Target, the three component ABC system middle component from Enterobacter: MTTAIEHLSTLYYSPIIHERGFLEFYTSLIPRKNDILLSYLVLPLYFNSTTNIFFRNAKNTSSIITFLNKRERLIGLENNLAQFKTLTNRCMQRLFDEGYISIDSSMSICVNEKSNVSNDRKFFSNLAKILSQNEVDVTYRLLGVKKI

Starting design, a 91-residue minibinder: SELDEIIDKMVLELLKAFLAKLEPVLGDKYPEIIYDMKKVIEGYKSLSKSDKKEVRKLFKKVVKEFSKVFPEFNDILEALEELEDLDDDDN

Predicted starting complex, target first:
Amino acid sequence: MTTAIEHLSTLYYSPIIHERGFLEFYTSLIPRKNDILLSYLVLPLYFNSTTNIFFRNAKNTSSIITFLNKRERLIGLENNLAQFKTLTNRCMQRLFDEGYISIDSSMSICVNEKSNVSNDRKFFSNLAKILSQNEVDVTYRLLGVKKI
Amino acid sequence: SELDEIIDKMVLELLKAFLAKLEPVLGDKYPEIIYDMKKVIEGYKSLSKSDKKEVRKLFKKVVKEFSKVFPEFNDILEALEELEDLDDDDN
Repeated sequence: MTTAIEHLSTLYYSPIIHERGFLEFYTSLIPRKNDILLSYLVLPLYFNSTTNIFFRNAKNTSSIITFLNKRERLIGLENNLAQFKTLTNRCMQRLFDEGYISIDSSMSICVNEKSNVSNDRKFFSNLAKILSQNEVDVTYRLLGVKKI
Repeated sequence: SELDEIIDKMVLELLKAFLAKLEPVLGDKYPEIIYDMKKVIEGYKSLSKSDKKEVRKLFKKVVKEFSKVFPEFNDILEALEELEDLDDDDN
């Protein structure tokens, strides 16, 4: 029984189905210095239902400040960043290896080819638009994250 | 119950259908996942009723995530949602 749950959990957290979200995120992000570090925010916010709903329903006026209006959205974020770090690294590495993304001297992600990007998944594009409003270090400071 | 047996048969067919669609998607990159799905199929009927419900719940989550990326899984998701409607009468 627990073995069956473990097997299905492996599929649920599979890089093959989540790597496209990173491609959509960076496609929608306005490039900036060190934006590779924003990758670590994507999965923790995606897999938490409360924060997923906020970004999926975000409007053009939404921001990190709007996000922070409900403090419960921060609960567990830093711990979740740590938990999803390995999966994020795997997803990003697959995108690099397949040539979908590259990185420049400013540590900014360049999307080389739009392939298999879902246009109907609003979470990733909305997150990118909100995170484009600040520099990377400001974003992490506003979210209260001290270490990645 | 007779309904429980019907549900078990339907779930097994959906697990097998999912595995069949999964193999070409994964190719040779994730052989452990194919093995894992085969073990789930082999052991499903011997699970307790509560363990079967937990497996069905997680299986639906997995199928939902795959269907966001691979539309060929949509029919399995729809079938799982119909199955949940049937199971609600049995609690």

The site is a mostly helical stretch near the target's N-terminus, with Y46 and R121 alongside. In the starting design, binder helix 2 lies against target A4, H7 and L11, while helix 3 runs from target I5 and L8 past Y12 to I17 and R20. All structures and outcomes here come from computation, with nothing measured at the bench. Each variant is built on the best design so far, the current lead, and compared with it.

Under I33S, predicted binding to the target is essentially unaffected. Binder I33, on helix 2, rests against target L11, and the smaller, polar serine hardly reaches it. That hydrophobic contact seems dispensable, but losing it gains nothing, so the starting design remains the current lead.

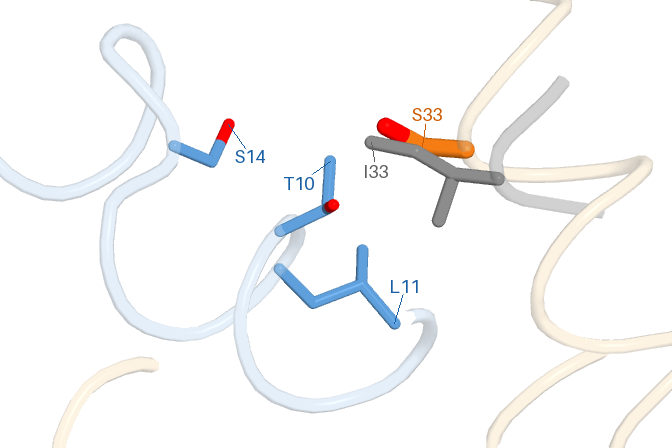
Binder I33S beside target T10, L11 and S14, with the old side chain in gray, the new one in orange and target residues in blue. Here and below, any dashes link polar atoms that lie close in one sampled model; the description keeps to bonds found in a majority of the models.

For the E65K and F70K variant, the interface is predicted to bind far worse. Binder E65, on helix 3, lies against target Y12, I17 and Y46 and hydrogen bonds to Y46, while binder loop residue F70 only grazes target I17 and R20. With both lysines, the binder cannot be placed reliably, so there are no new contacts to read. Reversing the charge at 65 could break the hydrogen bond, and a lysine at 70 could repel target R20, but the effects cannot be separated. Both are dropped.

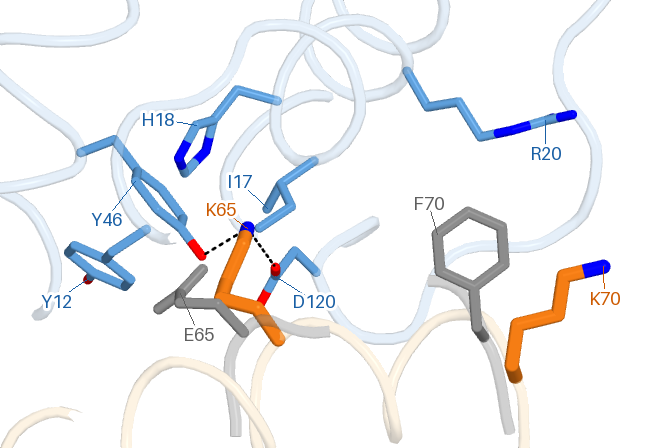
Binder E65K and F70K with target Y12, I17, H18, R20, Y46 and D120.

When E54D is introduced into the current lead, modelled binding is left essentially unchanged. This helix 3 mutation shortens the side chain and keeps its charge. Either acid only brushes target I5, so there is little contact to change, and E54 stays.

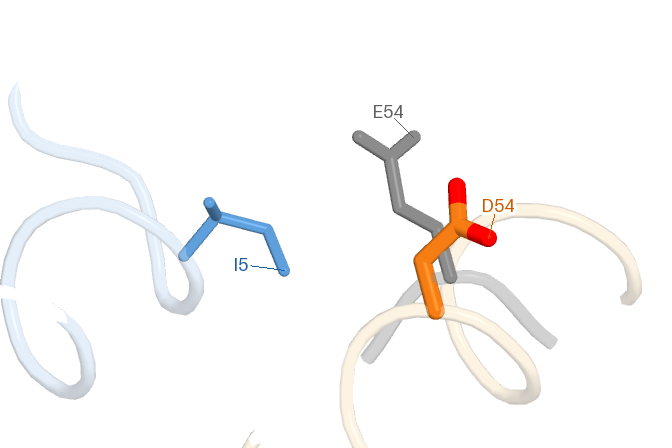
Binder E54D near target I5.

Looking at K68D, the computed verdict is neutral. Binder K68, late in helix 3, hydrogen bonds to target Y46, leans on R121 and sits near the like charge of R56. Aspartate trades these for a backbone hydrogen bond to target N119, and binder E65 picks up target H18. Relief of charge repulsion may be offset by the lost contacts. The mutation is not kept.

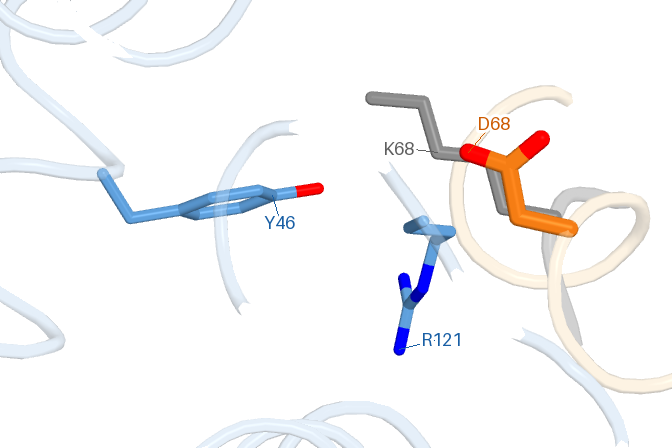
Binder K68D with target Y46 and R121.

Under K61I, predicted binding is worse. Both side chains at this helix 3 position touch target Y12, so the contacts do not explain the loss. A flexible lysine may lie along the ring more comfortably than a β-branched isoleucine, which is also less suited to a helix. The binder keeps K61.

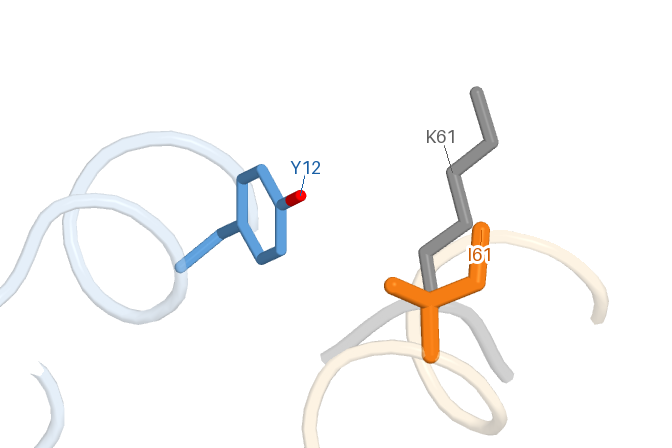
Binder K61I beside target Y12.

For the F59M variant, the modelled interface binds no differently. Binder F59, on helix 3, sits against target L8, which methionine only skims. Close aromatic contact here appears unnecessary, at least with another hydrophobic residue in its place. The current lead stands.

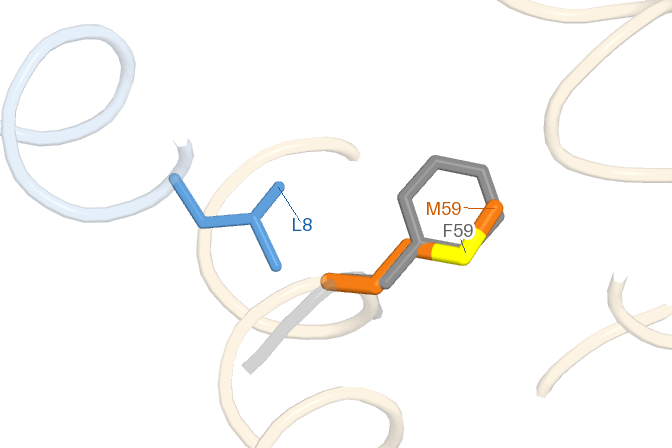
Binder F59M beside target L8.

When F73L is introduced, predicted binding improves, and this variant becomes the current lead. Position 73 is on binder helix 4, where neither residue makes lasting contact with the target. Elsewhere, binder E65 gains target H18, while binder L26 and V69 lose target I16 and R20, respectively. Those shifts do not obviously add up to a gain. The effect is presumably indirect, perhaps through how the binder's helices settle together.

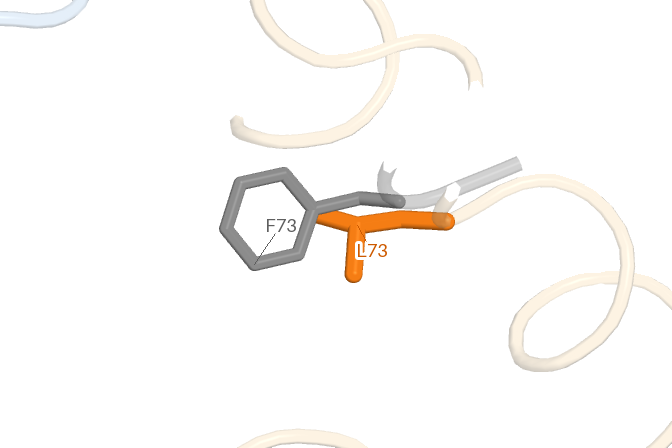
Binder F73L, with no target residue close enough to be drawn.

Looking at E65L with F66I, the predicted verdict is strongly unfavorable. On binder helix 3, L65 touches target Y12 and I17 but gives up H18 and Y46, including the hydrogen bond. Binder I66 keeps target I17 but loses the L11 contact that phenylalanine makes. Other packing shifts in both directions, and binder K68 also loses its hydrogen bond to target Y46. Stripping that tyrosine of its polar partners is a plausible cause, though the smaller residue at 66 may matter too. Neither mutation is kept.

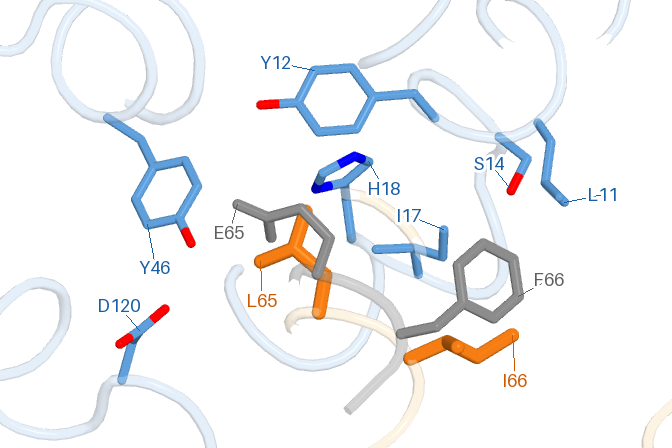
Binder E65L and F66I with target residues including L11, Y12, I17, H18 and Y46.

Under D36G, computed binding is about the same. Binder D36, on helix 2, hydrogen bonds to target H7 and touches H7, T10 and L11, whereas glycine retains only a trace of contact with H7. New contacts from binder F18, D51 and K68 to target L11, T2 and N119, respectively, may compensate, or the hydrogen bond may be worth little. D36 stays.

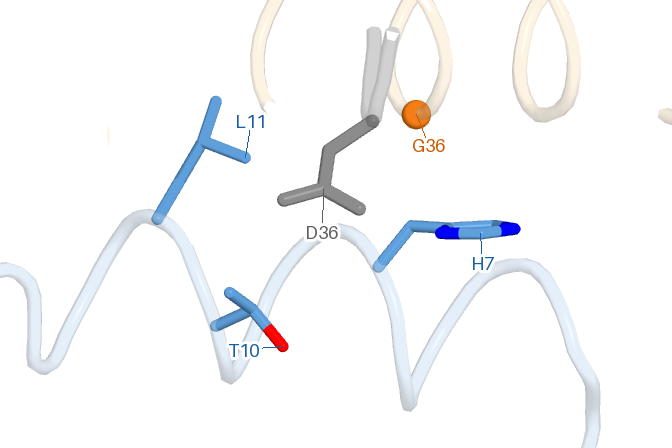
Binder D36G with target H7, T10 and L11.

For the K68Y variant, the interface is expected to bind better. The lysine's hydrogen bond to target Y46 gives way to a backbone hydrogen bond to target R20 and packing against R121. An aromatic ring suits an arginine neighbor, offering a flat surface and a possible cation–π interaction. Since K68D made no difference on an earlier lead, removing the positive charge is probably not the whole explanation. K68Y joins F73L in the current lead.

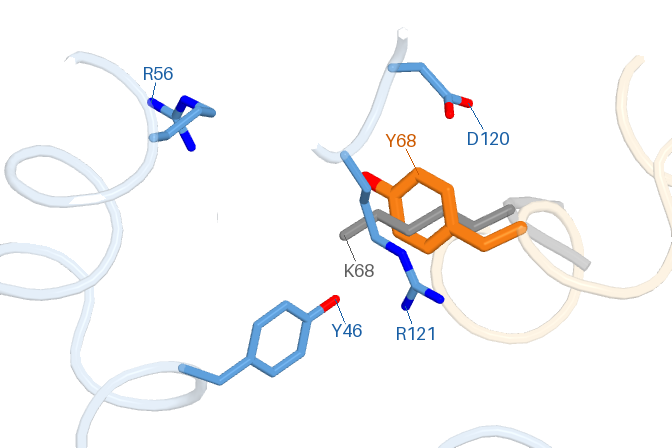
Binder K68Y with target Y46, R56, D120 and R121.

When Y30H and F66W are introduced together, modelled binding improves, and both are carried forward. In the binder loop before helix 2, H30 keeps target I16 but loses the tyrosine's packing and hydrogen bond with target R94. On helix 3, F66 lies against target L11 and I17, while W66 covers I16 and I17 and hydrogen bonds to the L11 backbone. Binder V69 regains target R20, while binder D36 and V62 lose packing against target H7 and L11, respectively. Tryptophan's broad ring and NH donor offer an attractive explanation, but neither mutation is tested alone, so the credit belongs to the pair.

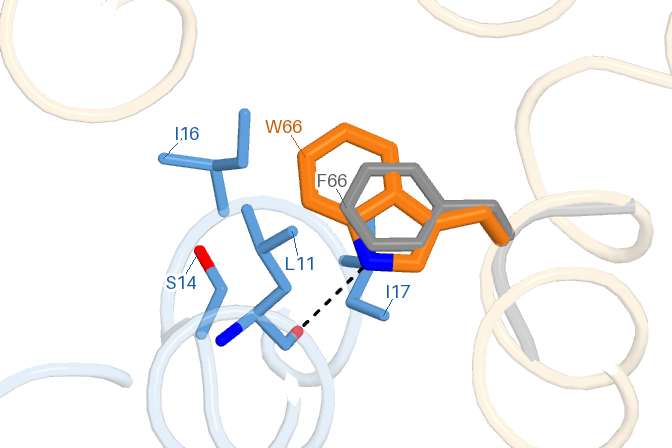
Binder F66W with target L11, S14, I16 and I17.

Looking at D36E with V62M, the computed verdict is neutral. The longer acid at binder position 36 keeps the hydrogen bond to target H7 and the contacts with T10 and L11. On helix 3, M62 holds target Y12 and exchanges L8 for L11, while binder L58 gains target S9. This looks like an even trade, and neither mutation is adopted.

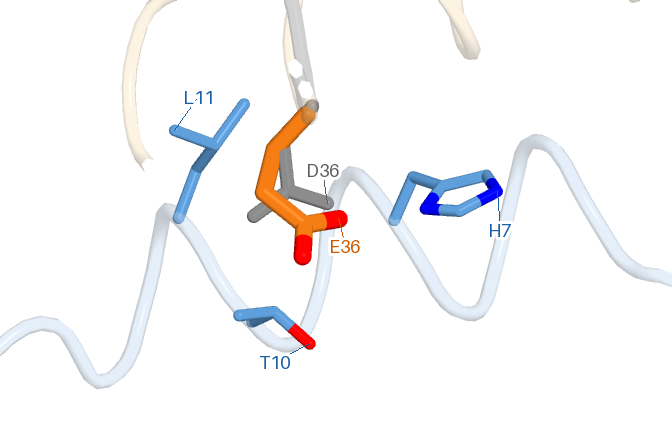
Binder D36E with target H7, T10 and L11.

Under E54K, predicted binding is effectively unchanged, so E54 remains. Lysine settles against target I5, which glutamate only grazes. Taken with E54D, this suggests that neither charge nor a little extra packing matters much at this edge of the interface.

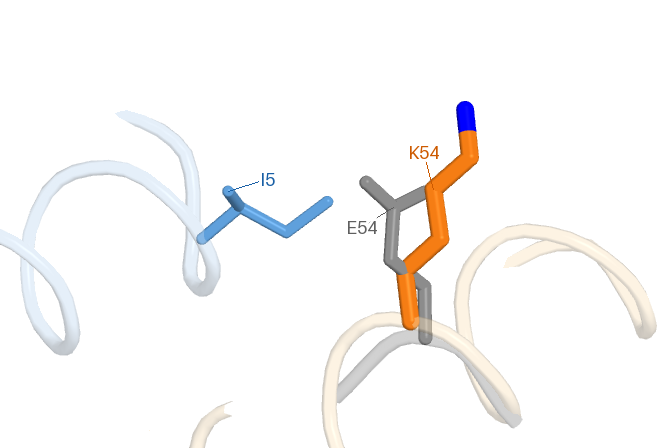
Binder E54K near target I5.

For the V55T and Y68F variant, the modelled interface binds about as well as before. Binder V55, on helix 3, contacts target I5 and L8, and the similarly shaped but more polar threonine scarcely touches either. Binder F68 meets target R121 just as tyrosine does. The pair is tolerated but not carried forward.

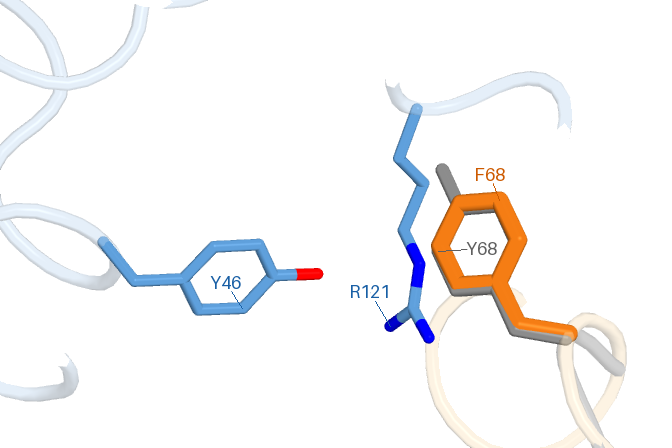
Binder Y68F with target Y46 and R121.

When L58Y and E65I are introduced, predicted binding weakens. On binder helix 3, Y58 adds target S9 and Y12 to the leucine's I5 and L8. Binder I65 keeps target Y12 and H18 and adds I17 and F47, but loses Y46 and its hydrogen bond. Among other shifts, binder V40, V55 and Y68 lose target H7, L8 and R121, respectively. The new side chains reach more of the target, yet apparently cannot make up for the missing polar bond or the disturbed neighbors. Both are dropped.

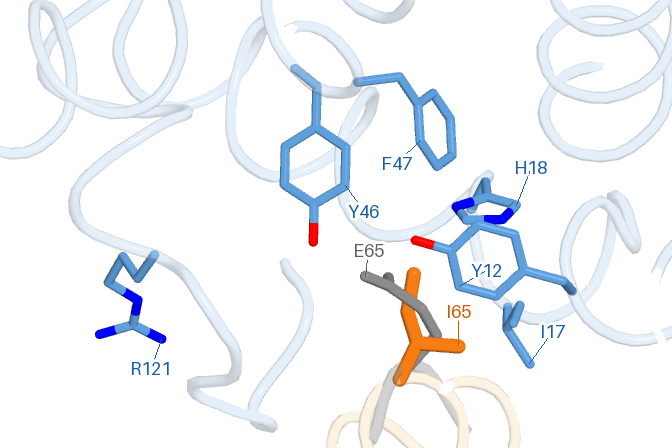
Binder E65I with target Y12, I17, H18, Y46, F47 and R121.

Looking at Y68F alone, the predicted verdict is neutral. Either ring rests against target R121, which suggests that the aromatic surface is what counts and the hydroxyl adds little. The current lead keeps Y68.

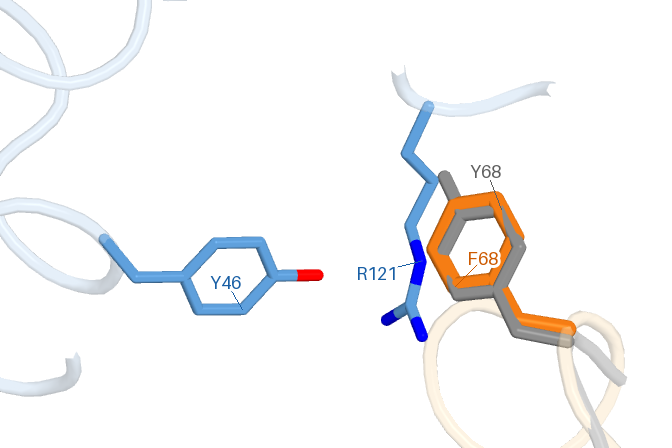
Binder Y68F beside target Y46 and R121.

Under F18L, computed binding is essentially unaffected. Binder F18, on helix 1, only just reaches target L11, and leucine makes no persistent target contact. So marginal a contact is probably cheap to lose, and the current lead is unchanged.

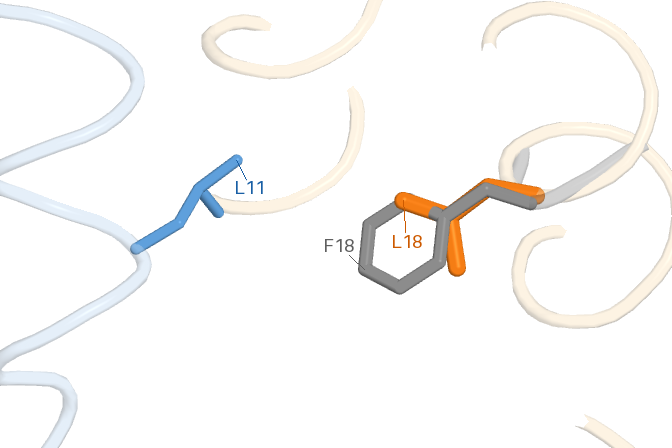
Binder F18L near target L11.

The best design overall carries Y30H, F66W, K68Y and F73L. It is predicted to bind far better than the starting design, and its interface is modelled with confidence.

Final sequence: SELDEIIDKMVLELLKAFLAKLEPVLGDKHPEIIYDMKKVIEGYKSLSKSDKKEVRKLFKKVVKEWSYVFPELNDILEALEELEDLDDDDN

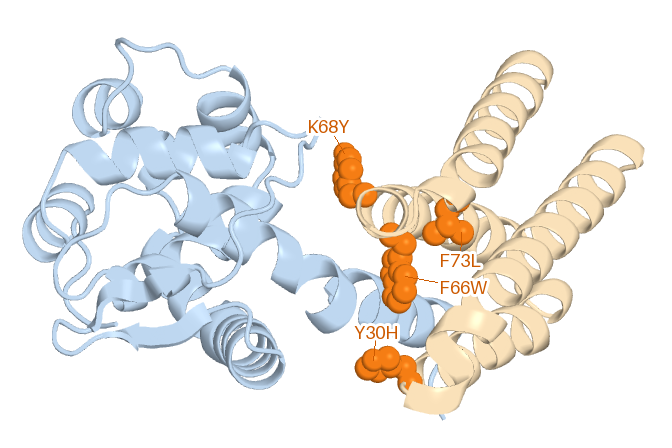
The whole final complex, with the target in pale blue, the binder in pale orange and the side chains that differ from the start as orange spheres.

For this target, the predictions favor a hydrophobic helical face with a few well-placed polar groups. Binder helix 3 carries most of the interface: V55, L58, F59 and V62 cover target I5, L8 and Y12, and binder V69 meets target I17 and R20. At binder position 65, they favor glutamate, which can accept a hydrogen bond from target Y46. At 68, they favor an aromatic ring against target R121, with tyrosine and phenylalanine about equal. Tryptophan at 66, covering target I16 and I17 and bonding to the L11 backbone, is favored in combination with histidine at 30. Leucine at 73 helps from outside the interface.

The predictions argue against isoleucine in place of binder K61, and against replacing E65 with lysine or an aliphatic residue, although every E65 mutation comes with a second change that may share the blame. Binder positions 18, 33, 36, 54, 55, 59 and 62 tolerate the substitutions tried without benefiting from them. Simply touching more of the target does not reliably improve predicted binding, and the favored designs keep a polar partner on target Y46 while covering the hydrophobic surface beside it.